Client: The target is the bacterial NADH-quinone oxidoreductase subunit C: MGLEEIKQRFKKEFGDDKNILLWSERGYDYASVARDKIFNAVKILKDNFAFDMLMDLFCVDYLNYSTPLPEGSRFEIMTHLYSTKTGARIFIKSYYPSQSPAADSLTPLYPAADWFEREVFDMYGVEFKKHPDLRRILMYEGFEGHPLRKDYDIKKRQPLAALIKKEKSVFEK

The starting minibinder is: RDDFDIYEYPDVFYIFFRDGNFFKYREDRNGNIYISIFFFFRDGDRDFYIFIHIYIDPDGDIDIDIFIRR

Folding the sequences together gives this model.
């Protein structure tokens, strides 16, 4: 099962959506998928193409970079899927605006998304709709702002309430 | 085939491994360093995940959070 089969399946499911692109680069497969299609696209990859593992989900803030992005976009979320059965990988990009960035949570598909989405929320302020417990994971509860944003105020001095953090263990709910 | 690959994004240094593990390094505008380490372990029909966050402030103070899920 390769990229060409994924292209055909996405064309069948989503039609001729200009905001869905698939390509190969430097030996790896990529997709760019509209934010309103990303959950269904990932579900197809999980269910029909054996991408049984979410390896990572992280955010990039392109503020002040000259990188071409879809119009009105600031944040890219990269979703890295892996097949433990075939060794295949795919890197899925989706794009979000500066004001009120919000994505659909992948926690219904992959348990590991819980922590990754909390990290993105904490660091960048992207909301994840239907996440079961969206809250900060690195910064303390009263922390103001999102420190990995390119416009985070560098003059802002906040006490490191994380001076005393307890080791955390998150067992299945 | 290499045991790992490296991806560089504007603010993210990302290393991922064949066995499903990764290492990620990020730095904010105040000089704080955020290191994420992820381990995936499969034991029969059970999956285990270990996610380690390391936060280092500019004064060298270190904070570590460890998350485990089955």
């Amino acid at each position: 099962m390769g990229l060409e089969e994924i292209k055909q399946r996405f064309k069948k499911e989503f039609g001729d959506d200009k905001n869905i692109l698939l390509w190969s680069e430097r030996g790896y497969d990529y997709a760019s998928v509209a934010r309103d299609k990303i959950f269904n696209a990932v579900k197809i990859l999980k269910d029909n193409f054996a991408f049984d593992m979410l390896m990572d989900l992280f955010c990039v803030d392109y503020l002040n970079y000259s990188t071409p992005l879809p119009e009105g976009s600031r944040f890219e979320i990269m979703t890295h899927l892996y097949s433990t059965k075939t060794g295949a990988r795919i890197f899925i990009k989706s794009y979000y605006p500066s004001q009120s960035p919000a994505a659909d949570s992948l926690t219904p598909l992959y348990p590991a998304a819980d922590w990754f989405e909390r990290e993105v929320f904490d660091m960048y302020g992207v909301e994840f709709k239907k996440h079961p417990d969206l809250r900060r994971i690195l910064m303390y509860e009263g922390f103001e702002g999102h420190p990995l944003r390119k416009d985070y105020d560098i003059k802002k001095r906040q006490p490191l309430a994380a001076l005393i953090k307890k080791e955390k263990s998150v067992f299945e709910k | 085939r290499d045991d790992f690959d490296i991806y560089e994004y504007p603010d993210v240094f990302y290393i991922f491994f064949r066995d499903g593990n990764f290492f990620k390094y990020r730095e904010d505008r105040n000089g704080n360093i955020y290191i994420s380490i992820f381990f995936f372990f499969r034991d029969g029909d059970r999956d285990f995940y270990i996610f380690i966050h390391i936060y280092i402030d500019p004064d060298g103070d270190i904070d570590i959070d460890i998350f485990i899920r089955r």

Consultant: Every structure and binding effect here is inferred by computation rather than observed.

Client: Do the binder edits K24R and R29Q together favour or disfavour binding?

Consultant: They are predicted to do neither, so the starting design remains the parent. On the third strand, R24 keeps lysine's salt bridges to target D56 and E119. In the following loop, Q29 loses arginine's hydrogen bonds to the backbone of target K150 and Y152 but still touches I154.

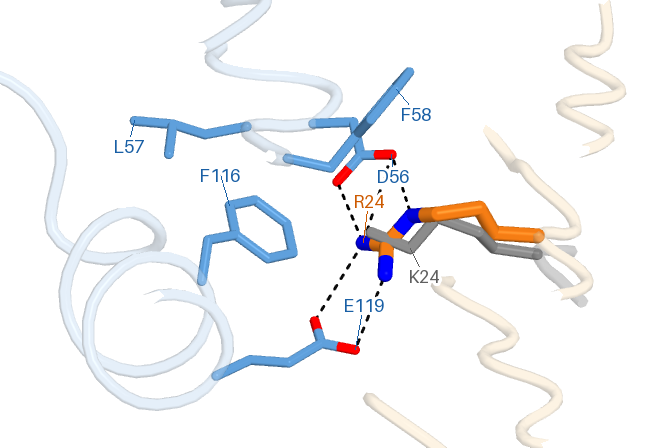
K24R beside target D56, F58 and E119, with the old side chain gray, the new one orange and target residues blue. Each close-up shows one of several predicted models, with close polar atoms joined by dashes; a bond that most other predictions lack is treated as absent in the text.

Client: Verdict on D5L with Y9F?

Consultant: Neutral in the prediction, and neither is kept. Both lie on the first strand. L5 touches target Y28 but cannot hydrogen-bond to it as aspartate does. F9 stays against target F58 and V60 and adds M78, so the pair trades a polar contact for a nonpolar one.

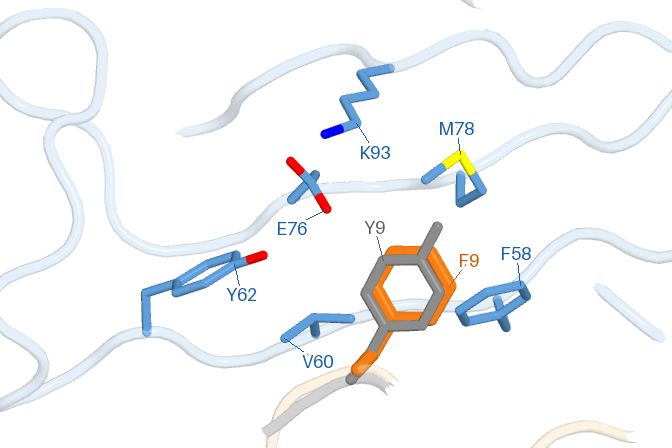
Y9F among target F58, V60 and M78.

Client: Compared with the parent, does Y7F improve binding?

Consultant: Yes, predicted binding improves greatly, and this candidate becomes the parent. Removing the hydroxyl costs this first-strand residue its hydrogen bond to target Y30, but the ring keeps its contacts with Y30 and F91 and gains Y28. This aromatic patch probably suits a wholly nonpolar ring.

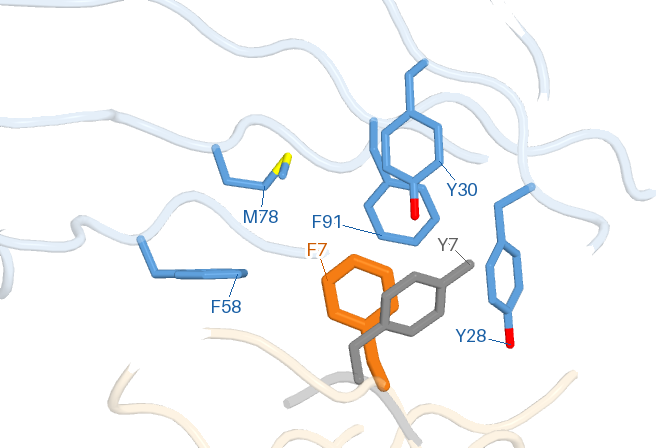
Y7F beside target Y28, Y30 and F91.

Client: Does K24R alone favour or disfavour binding?

Consultant: It is predicted to disfavour binding and is dropped. R24 preserves the salt bridges to target D56 and E119, but neighbouring binder R26 loses its own to E119, while gaining a hydrogen bond to target Y124. The bulkier arginine may disturb its neighbour in this setting.

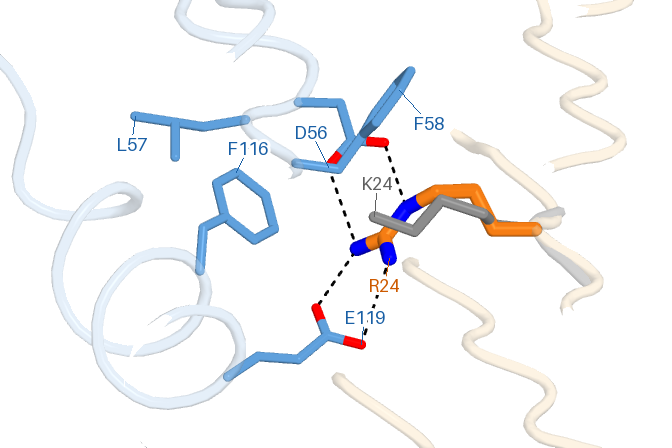
K24R with target D56, F58 and E119.

Client: Verdict on D5S with Y9A?

Consultant: Detrimental, as modelled, so the parent stands. S5 retains the hydrogen bond to target Y28. In this parent, Y9 reaches target F58, V60, E76, M78 and K93, whereas alanine reaches only V60. Binder F7 also leaves its aromatic patch. The missing ring is a plausible cause, though the edits are not separated.

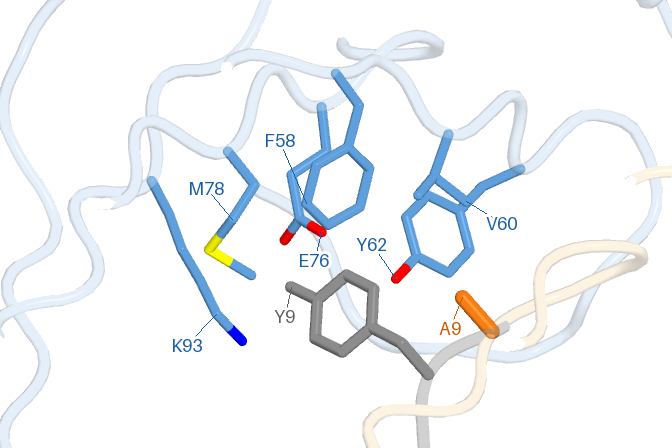
Y9A amid target F58, V60, E76, M78 and K93.

Client: Does the candidate with Y9D, N21I, R29Q and Y55F bind better than the parent?

Consultant: No, predicted binding declines, and it is set aside. D9 trades most of tyrosine's contacts for a hydrogen bond to target Y65 and a salt bridge to K150. Position 21 remains marginal, Q29 loses the bonds to the target backbone, and F55 loses target M139 and a hydrogen bond to L160's backbone. No single edit can be blamed.

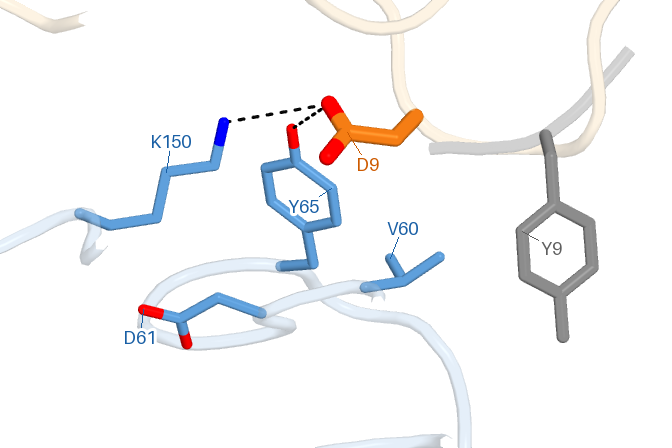
Y9D near target V60, Y65 and K150, with the old binder laid onto the new pose.

Client: Do R29Q and H53Y favour or disfavour binding?

Consultant: Neither, by prediction, and the parent is unchanged. Q29 again gives up the backbone hydrogen bonds while resting against target K150 and I154. On the fifth strand, Y53 keeps histidine's contacts and adds a hydrogen bond to target E119. The effects may cancel, or both may be small.

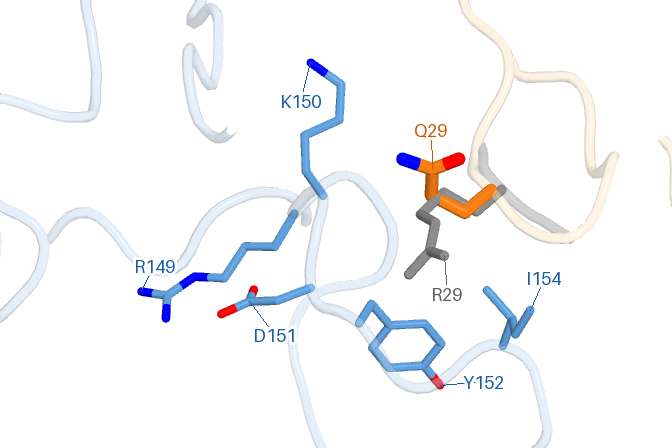
R29Q beside target K150, Y152 and I154.

Client: Verdict on P10D, K24H, H53Y and R69F?

Consultant: Strongly detrimental in the model, so none is kept. In the first loop, D10 swaps target Y62 for Y65 and a salt bridge to K150, while Y53 loses target I137. H24 only hydrogen-bonds to target D56, forfeiting the salt bridges to D56 and E119. Near the binder's end, F69 loses the salt bridge to target D114 and the bond to P111's backbone. Removing positive charges that face acidic residues is a likely contributor.

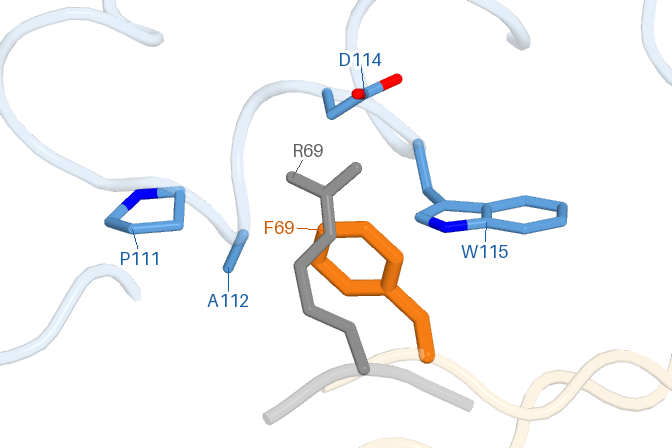
R69F beside target P111, D114 and W115.

Client: Against the parent, does F22S improve binding?

Consultant: No, predicted binding is on a par, and the edit is not adopted. On the third strand, F22 lies against target M55, D56 and F116. Serine replaces those contacts with a hydrogen bond to D56, suggesting that the ring is dispensable.

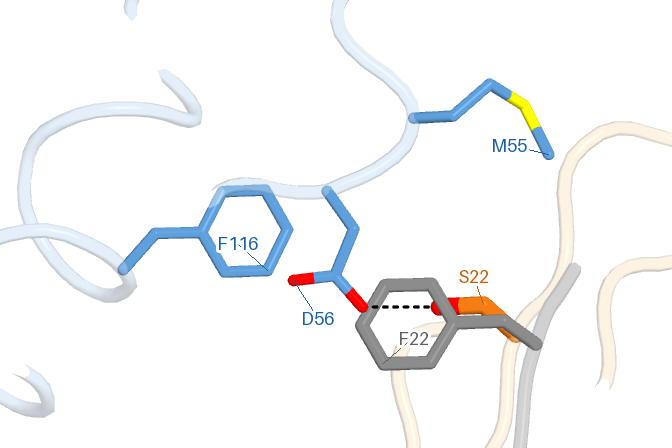
F22S near target M55, D56 and F116.

Client: Does F22L favour or disfavour binding?

Consultant: It is expected to do neither, so the parent stays. Leucine touches only target D56 and offers no side-chain hydrogen bond. Since it fares like serine, the lost contacts with target M55 and F116 seem to matter little.

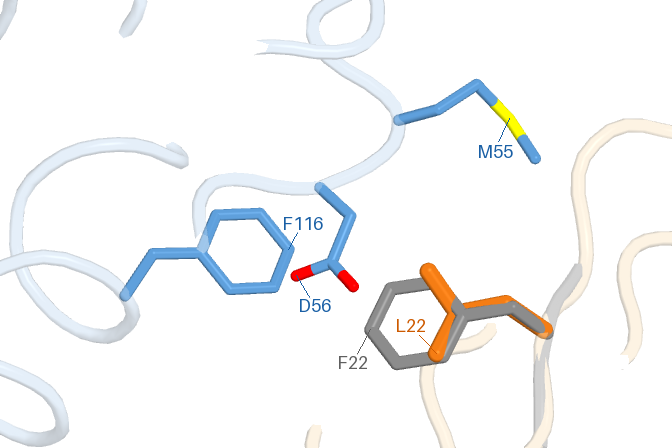
F22L near target M55, D56 and F116.

Client: Verdict on F17H, F22M, F38Y and F67R?

Consultant: Predicted to be detrimental, and discarded. H17 loses a backbone hydrogen bond to target R89, M22 only grazes the target, and Y38 adds a hydrogen bond to target E119. On the last strand, R67 stays against target W115 and I137 and forms a salt bridge to E172, but sits near the like-charged R118. The new polar contacts apparently fail to offset the combined costs.

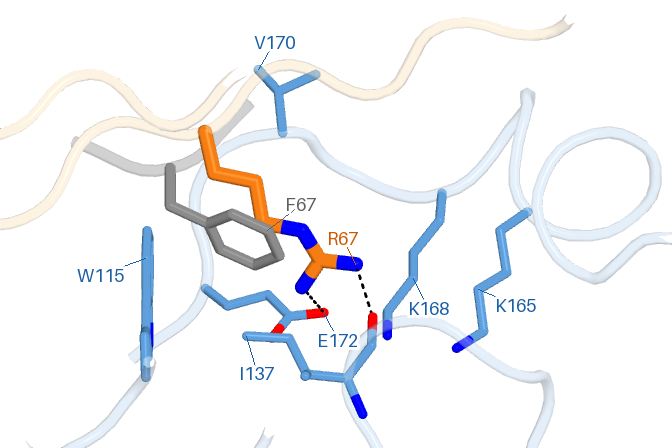
F67R beside target W115, I137 and E172.

Client: Do Y34V and Y55K improve binding over the parent?

Consultant: No, predicted binding declines sharply, and both are dropped. From the fourth strand, Y34 covers target M123, L138, P147 and L148, a surface valine hardly reaches. On the adjacent strand, K55 keeps target M139 but loses L160. Binder R29's bonds to the target backbone also vanish. This largely hydrophobic region probably needs large rings, though each edit's share is unknown.

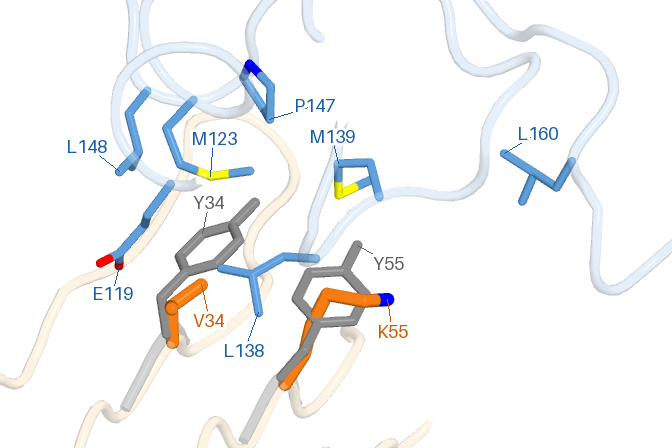
Y34V and Y55K facing target M123, L138, M139, P147, L148 and L160.

Client: Does F16I favour or disfavour binding?

Consultant: It strongly disfavours predicted binding and is not kept. From the second strand, F16 spans target Y28, M55, H80, R89 and F91. Isoleucine retains only H80 and F91, and binder F7 loses target F91. Hydrophobicity alone seems insufficient here, where a broad, flat ring reaches more of the surface.

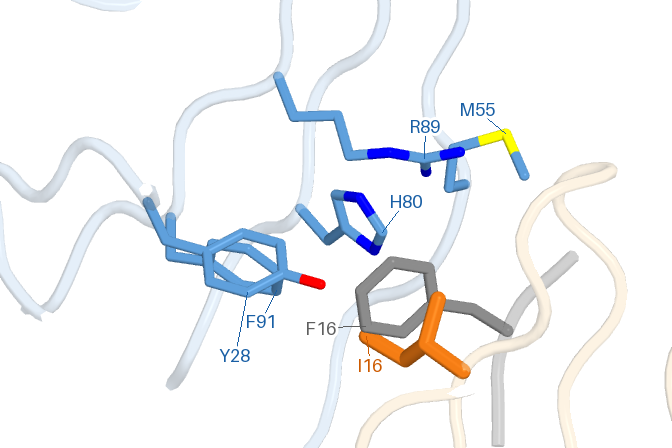
F16I among target Y28, M55, H80, R89 and F91.

Client: Verdict on K24R, H53Q, D63Y and D65F?

Consultant: Beneficial by prediction, and this candidate is the new parent. R24 keeps the salt bridges to target D56 and E119, while Q53 exchanges histidine's packing for a hydrogen bond to E119. On the last strand, Y63 adds target L160 to its contact with A161, and F65 settles against L138 and L160, where aspartate makes little contact. Rings plausibly suit these leucines better than charges do. K24R alone is predicted to hurt, so the gain probably depends on its companions.

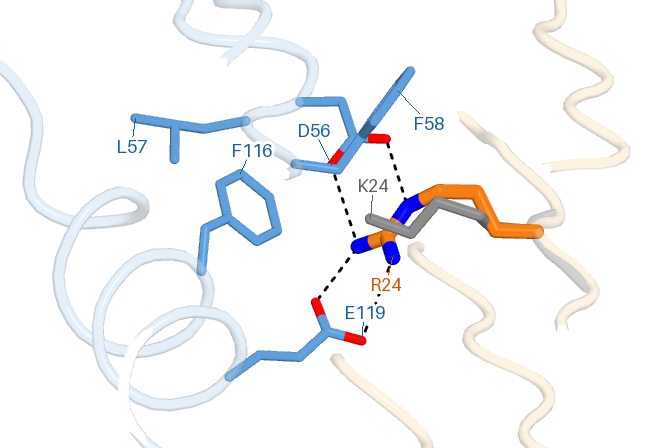
K24R next to target D56, F58 and E119.

Client: Compared with this parent, do N21V and F22S improve binding?

Consultant: Yes, predicted binding improves, and both are carried forward. V21, like asparagine, only brushes target M55. S22 gives up F116 but hydrogen-bonds to target D56 and M55's backbone. Binder F38 gains target M55, and binder R26 regains its salt bridge to E119. F22S alone is neutral in the earlier parent, so the gain may depend on V21 or the changed surroundings.

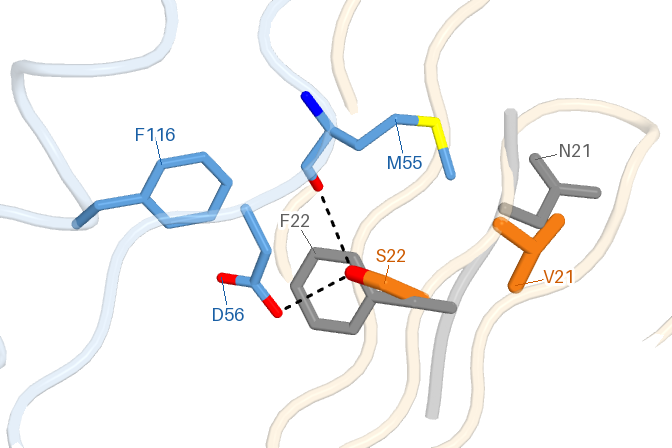
N21V and F22S near target M55, D56 and F116.

Client: Which design is best overall?

Consultant: That candidate, which carries Y7F, N21V, F22S, K24R, H53Q, D63Y and D65F. Its modelled interface is confident, and it is predicted to bind far better than the start: RDDFDIFEYPDVFYIFFRDGVSFRYREDRNGNIYISIFFFFRDGDRDFYIFIQIYIDPDGDIYIFIFIRR

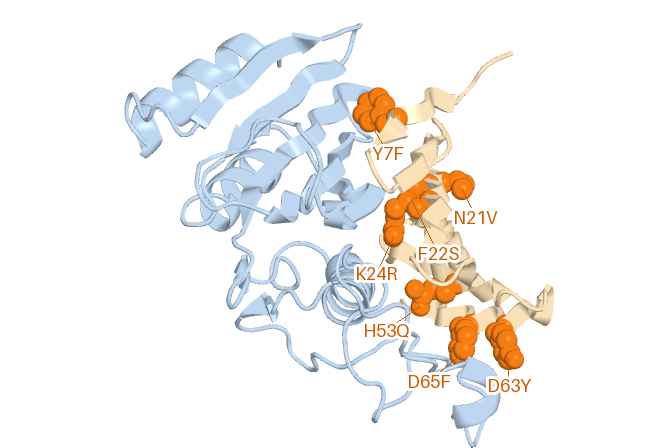
The final complex, with the target pale blue, the binder pale orange and side chains that differ from the start as orange spheres.

Client: What does this target want from a binder?

Consultant: The predictions favour phenylalanine at binder positions 7 and 16, against the target's aromatic patch around Y28 and F91. These have the clearest support from single edits. Grouped edits suggest keeping a ring at 9, over target F58 and V60, and rings at 34, 55, 63 and 65, along the hydrophobic surface around target L138, M139 and L160.

They also appear to favour positive side chains at binder 24 and 69, facing target D56, E119 and D114, although lysine versus arginine at 24 depends on context. Position 22 is tolerant, and a small hydrogen-bonding residue serves well beside target D56. The changes to avoid are replacing F16's ring with a branched side chain, putting small or charged residues at 9, 34 or 55, and removing the positive charges opposite the target's acidic residues.